User: The target is a bacterial acylphosphatase with this sequence: MKRFRCYFSGRVQGVGFRFYVERAALGFPGLTGFVRNLADGRVEVVAEAEGPVLDAFLEALRGGDLGRNVRRLEVLEEKATGAFADFRITF

The starting design is an 89-residue minibinder: QSRLNFPLVSEEELEKLKKLSPEEKEKYKKKIRKDAEEFKEYVKKSGYYKEYERLFEFQINPNLTFDDILDLMLKLQEFNRELEELENQ

Backbone model:
Amino acid sequence: MKRFRCYFSGRVQGVGFRFYVERAALGFPGLTGFVRNLADGRVEVVAEAEGPVLDAFLEALRGGDLGRNVRRLEVLEEKATGAFADFRITF
Amino acid sequence: QSRLNFPLVSEEELEKLKKLSPEEKEKYKKKIRKDAEEFKEYVKKSGYYKEYERLFEFQINPNLTFDDILDLMLKLQEFNRELEELENQ
């Protein structure tokens, strides 16, 4: 069980990107966390799952319809805490 | 028929909405919130409210930015299309 904290830059706010992330997360049972818009124009995704599941999740985001909107993706690995019951859009 | 009266919004139209003046953006936010509330009432009558409950939790947030409103509008259009398909089965 790992935690990824991800920062997406590009045309990612006001284009349905948070709902795109939420839909992708539903394809990975047991993946938990959140997605939110940041004031600086980035989107933050925090996700907890097994490492291969997290890798596949990010690959799905890059390969889907809005993946081309992403100019830069930063990924920070953190210790998983089991803090999330599901995957949700937050503010 | 759905009560949601949004035409499908192209990526070009979406970019034009982002360039609205502050006053125009505020009018648009009020329109979308009103349309979303009307759609919520329609969905309650349809029997599908539970499937869309999370989106309606999103729309009641009083602090939504204009980008949040655009996300809401796009998701409501998706729900409206899905509901129309289900009702036509």
């Amino acid at each position: 069980m790992k935690r990824f904290r991800c920062y997406f830059s590009g045309r990612v706010q006001g284009v349905g990107f948070r709902f795109y992330v939420e839909r992708a997360a539903l394809g990975f049972p047991g993946l938990t966390g959140f997605v939110r818009n940041l004031a600086d124009g980035r989107v933050e995704v925090v996700a907890e799952a097994e490492g291969p599941v997290l890798d596949a999740f990010l690959e799905a985001l890059r390969g889907g319809d809005l993946g081309r909107n992403v100019r830069r993706l930063e990924v920070l690995e953190e210790k998983a805490t089991g803090a999330f019951a599901d995957f949700r859009i937050t503010f | 028929q759905s009560r949601l009266n949004f035409p499908l919004v192209s990526e070009e139209e979406l970019e034009k909405l982002k360039k609205l003046s502050p006053e125009e953006k505020e009018k648009y936010k009020k329109k979308i919130r009103k349309d979303a509330e009307e759609f919520k009432e329609y969905v309650k009558k349809s029997g599908y409210y539970k499937e869309y409950e999370r989106l309606f939790e999103f729309q009641i947030n009083p602090n939504l930015t204009f980008d949040d409103i655009l996300d809401l509008m796009l998701k409501l259009q998706e729900f409206n299309r899905e509901l129309e398909e289900l009702e036509n089965q």

How does it sit on the target?

Model: The prediction cannot place it reliably. Every structure and effect on binding described here comes from computation rather than experiment. Each round is compared with the working design, the best one so far.

User: What does R to G at position 54, in the binder's third helix, do?

Model: Predicted binding is reduced, so R54 stays. Neither version has a reliable placement, leaving no contacts to explain the difference.

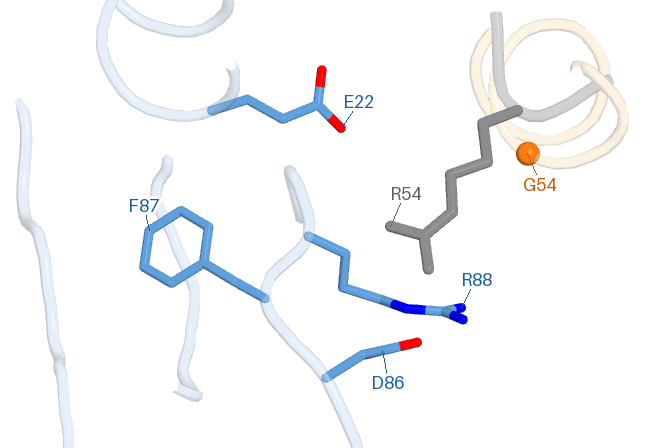
R to G at position 54 with target E22, D86, F87 and R88; in close-ups, the old side chain is gray, the new one orange and target residues blue. Each close-up shows one of several predicted models, with close polar atoms joined by dashes; the text follows the consensus of the predictions, so the two can differ.

User: And K to H at position 75, in the fourth helix?

Model: Predicted binding is greatly improved, and this becomes the working design. The binder now has a defined position, with H75 against target F19. Removing lysine's positive charge may help on this arginine-rich surface.

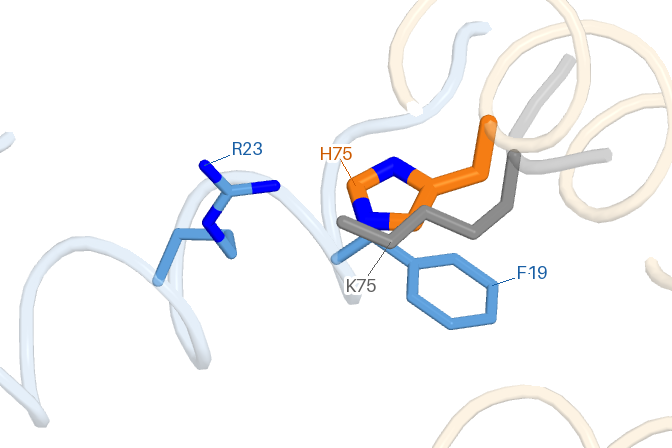
K to H at position 75, with target F19 and R23.

User: What about D to P at position 71, in the same helix?

Model: It is predicted to be severely damaging, and the binder's placement becomes uncertain. D71 hydrogen-bonds to the backbone of target G14, V15 and G16, rests against G16 and F19, and forms a salt bridge with R18. Proline lacks the carboxylate for those polar contacts and may also distort the helix.

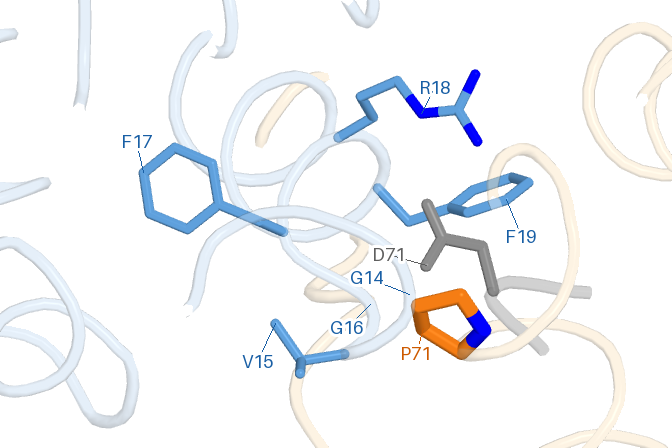
D to P at position 71, overlaid on the earlier pose, with target G14 through F19.

User: Further along that helix, F to I at position 79?

Model: Predicted binding is improved, and I79 joins the working design. F79 lies against target R23, whereas isoleucine only grazes it, so the contacts do not account for the gain.

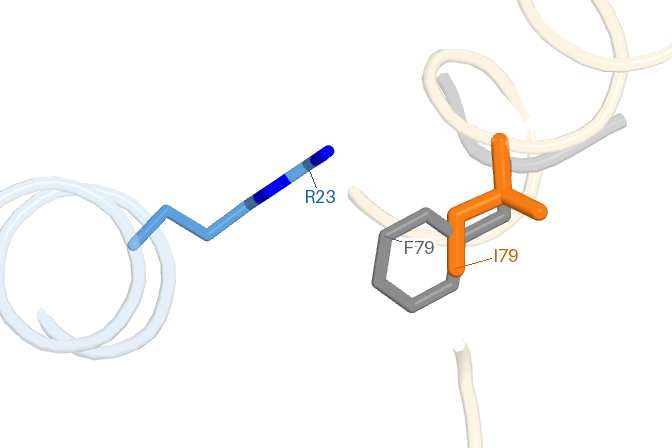
F to I at position 79, with target R23.

User: How does L to E at position 74, also in the fourth helix, fare?

Model: Predicted binding is sharply reduced, and no dependable pose remains. L74 makes a hydrophobic contact with target V15, where burying a charged glutamate would probably be costly.

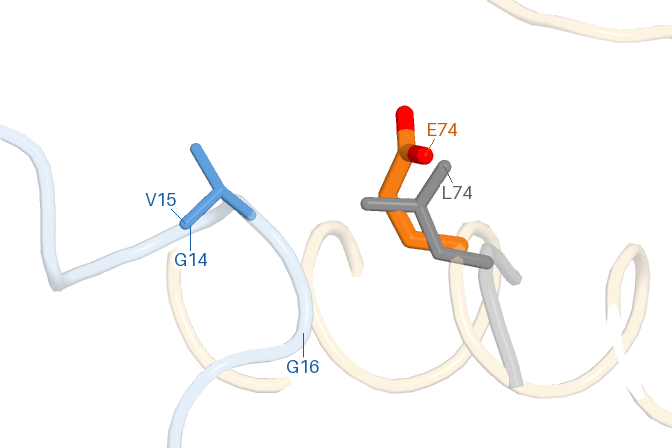
L to E at position 74, with target G14, V15 and G16.

User: In the first helix, E to D at position 11?

Model: This is predicted to be tolerated, with no clear gain, so E11 stays. Both acids form a salt bridge with target R11, suggesting that either length serves.

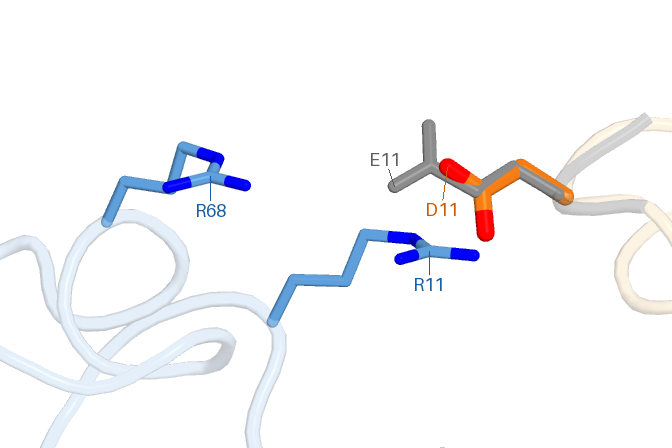
E to D at position 11, with target R11 and R68.

User: What follows from N to E at position 61, in the loop after the third helix?

Model: Predicted binding is much reduced. Both side chains lie against target F91, so the contacts alone give no explanation. A negative charge may be unwelcome beside this aromatic residue at the end of the target chain.

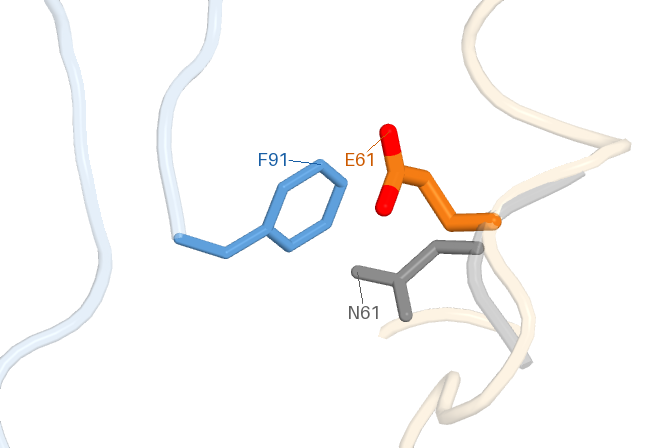
N to E at position 61, with target F91.

User: Take D to H at position 71 together with H to F at position 75.

Model: The pair is predicted to be highly damaging, leaving the binder without a clear position. D71's backbone hydrogen bonds and salt bridge with target R18 go, as does H75's packing against target F19 and R23. Losing the acid is a plausible cause, but neither replacement is isolated.

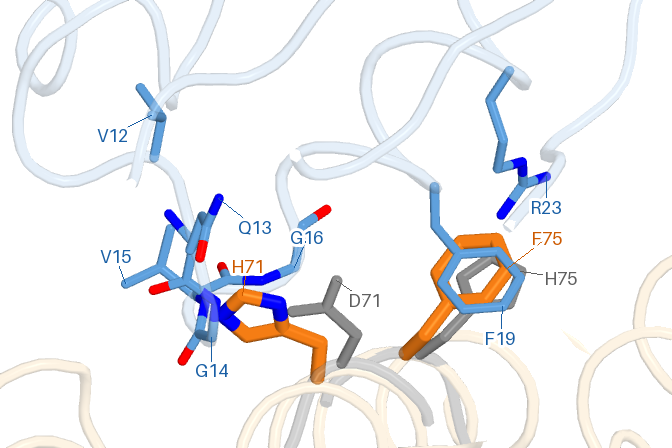
D to H at position 71 and H to F at position 75, overlaid on the earlier pose, with target G14, V15, G16, F19 and R23.

User: And R to K at position 54 with N to D at position 61?

Model: Predicted binding is strongly reduced, and the pose becomes unreliable. R54 forms salt bridges with target E22 and D86 and hydrogen-bonds to the F87 backbone, a network lysine may be unable to span. Yet aspartate also puts an acid where N61 meets target F91, so either could be responsible.

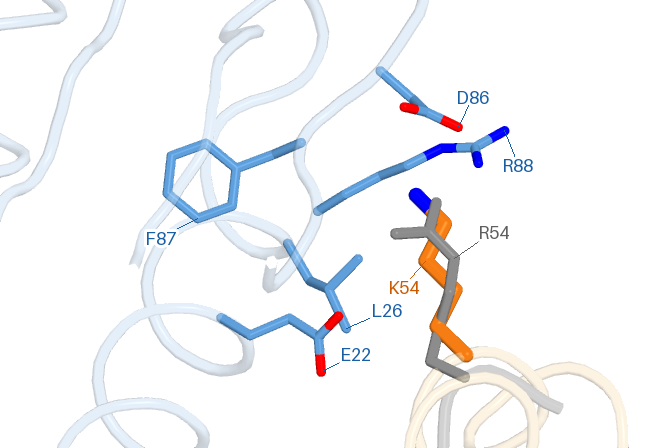
R to K at position 54, with target E22, L26, D86, F87 and R88.

User: What does E to Q at position 82, late in the fourth helix, do?

Model: It is predicted to be damaging. E82 forms a salt bridge with target R23, while neutral glutamine finds no lasting contact. Binder H75 also loses touch with R23, suggesting that the acid holds this arginine in place.

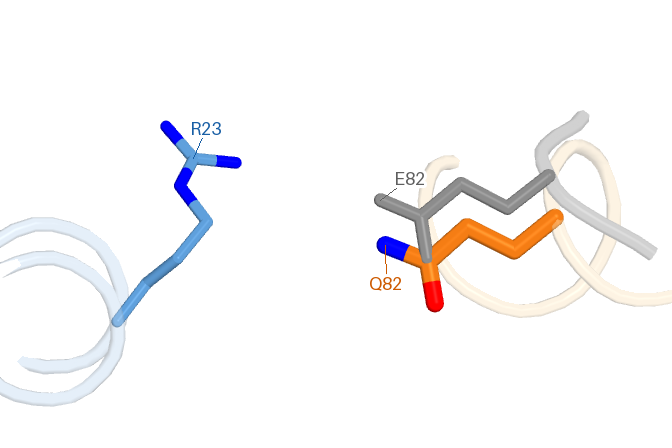
E to Q at position 82, with target R23.

User: Earlier in that helix, D to L at position 68?

Model: Predicted binding is greatly reduced, with no trustworthy placement left. D68 pairs with target R18 and lies against F91. Leucine could offer packing but no charge, so the salt bridge probably matters.

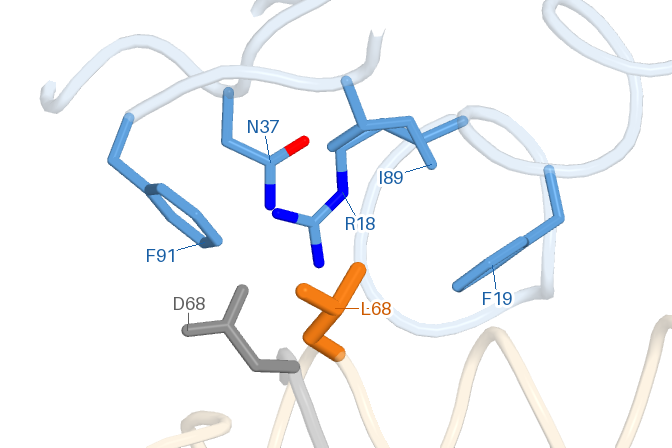
D to L at position 68, with target R18, F19, N37, I89 and F91.

User: What about H to A at position 75 with I to Y at position 79?

Model: Together they are predicted to be advantageous, and both enter the working design. A75 keeps the contact with target F19 but gives up R23, while Y79 lies against both, far more than isoleucine's light touch on R23. Binder R54 gains a contact with target L26, and binder E78 loses its salt bridge with R23. Alanine may make room for the tyrosine ring, though the credit cannot be divided.

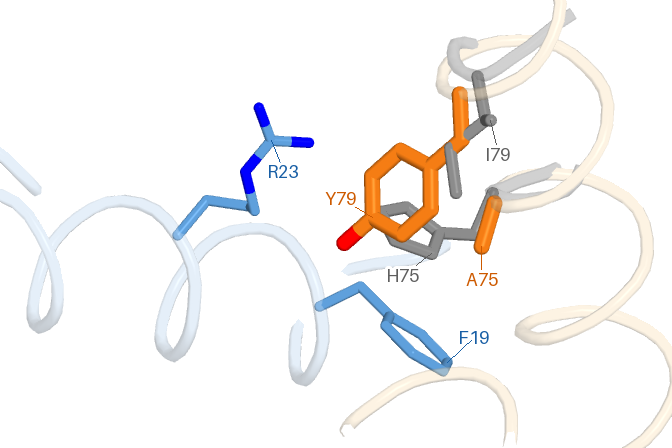
H to A at position 75 and I to Y at position 79, with target F19 and R23.

User: How does D to E at position 71 compare?

Model: Predicted binding is reduced. Glutamate keeps the salt bridge with target R18, but hydrogen-bonds to the backbone of G14 and R18 instead of G14, V15 and G16. Binder R54, F58 and L70 lose packing against target L26, R18 and G14, respectively. The pocket seems to select for aspartate's length as well as its charge.

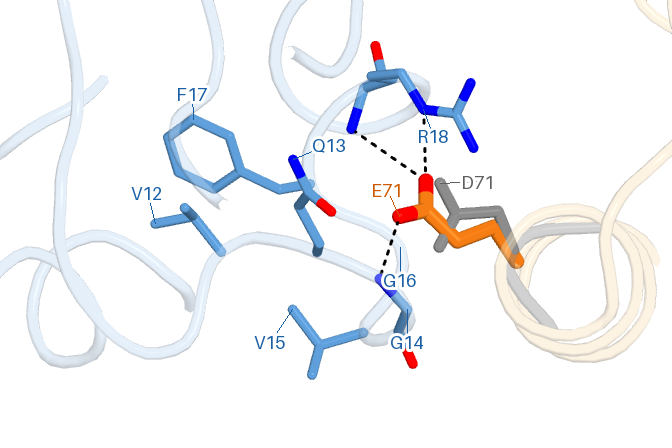
D to E at position 71, with target G14 through R18.

User: In the first helix, L to G at position 14?

Model: Predicted binding is essentially unchanged, and L14 is kept. It only brushes target R11 and G14, so glycine probably gives up little by making no stable contact. Binder R54 also slips off target L26, at no evident cost.

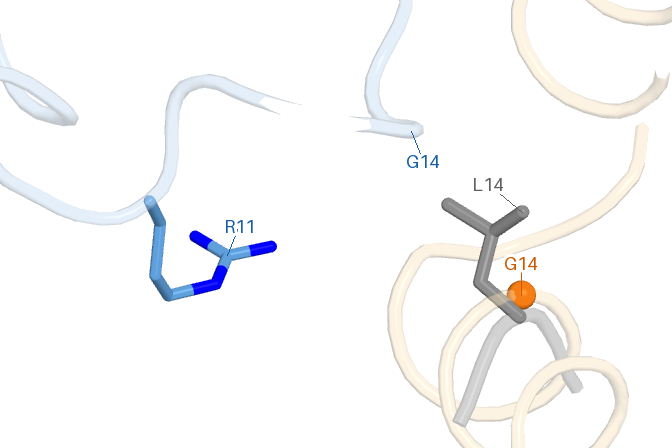
L to G at position 14, with target R11 and G14.

User: And F to Y at position 58, in the third helix, with A to K at position 75?

Model: The combination is predicted to be very damaging. F58 nestles among target R18, F19, I89 and F91; tyrosine keeps the last three and hydrogen-bonds to R18 instead of packing against it. K75 still touches F19 but brings a positive charge near R23. Binder Y79 loses both target contacts, although E78 regains its salt bridge with R23. Repulsion would fit the earlier gain from replacing K75, but the added hydroxyl may contribute too.

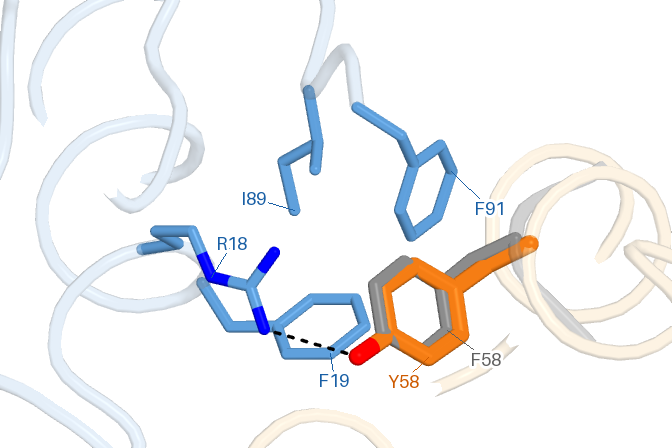
F to Y at position 58, with target R18, F19, I89 and F91.

User: What happens with L to Y at position 55, also in the third helix?

Model: Predicted binding is heavily reduced, and the binder no longer docks convincingly. L55 sits against target F19, where neighbouring binder side chains may leave too little room for tyrosine.

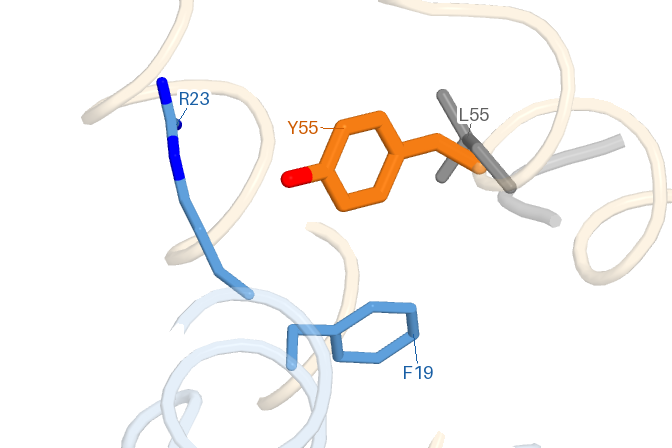
L to Y at position 55, with target F19 and R23.

User: And D to T at position 67, early in the fourth helix?

Model: The replacement is predicted to be tolerated, without benefit, so D67 stays. The contact shifts from target G14 to Q13. Binder K18 loses its contacts with both, and R54 trades target L26 for R88. This edge of the interface appears adaptable.

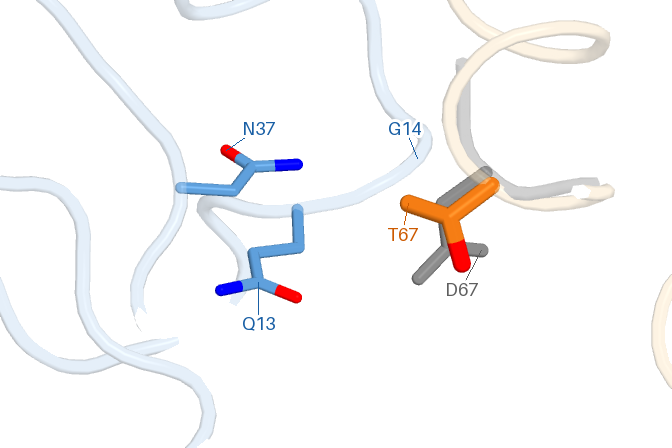
D to T at position 67, with target Q13, G14 and N37.

User: Which design is best overall, and what does this target want?

Model: The best differs from the start by K to A at position 75 and F to Y at position 79. Its predicted binding is greatly improved and its interface is modelled with confidence: QSRLNFPLVSEEELEKLKKLSPEEKEKYKKKIRKDAEEFKEYVKKSGYYKEYERLFEFQINPNLTFDDILDLMLALQEYNRELEELENQ

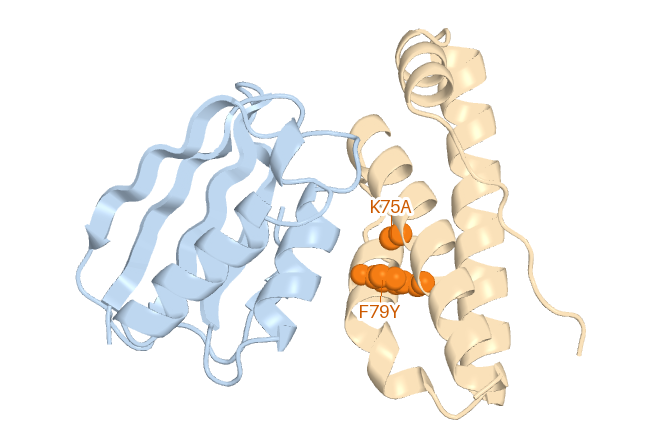
The final complex, with the target pale blue, the binder pale orange and side chains that differ from the start as orange spheres.

The predictions favor an interface carried by the binder's third and fourth helices. Aspartate at 71 fits the backbone of target G14 to G16 and, with D68, pairs with target R18. Binder E82 supplies an acid for target R23, while R54 reaches target D86, F87 and E22.

Around target F19, they favor binder L55 and F58, plus a small, uncharged residue at 75 paired with tyrosine at 79. Hydrophobic L74 suits target V15, and neutral N61 suits target F91. Binder positions 11, 14 and 67 accept the replacements tried.

They argue against removing the acids at 68, 71 and 82, lengthening the one at 71, putting acids at 61 or 74, enlarging 55, stripping the side chain from 54, or placing a positive charge at 75.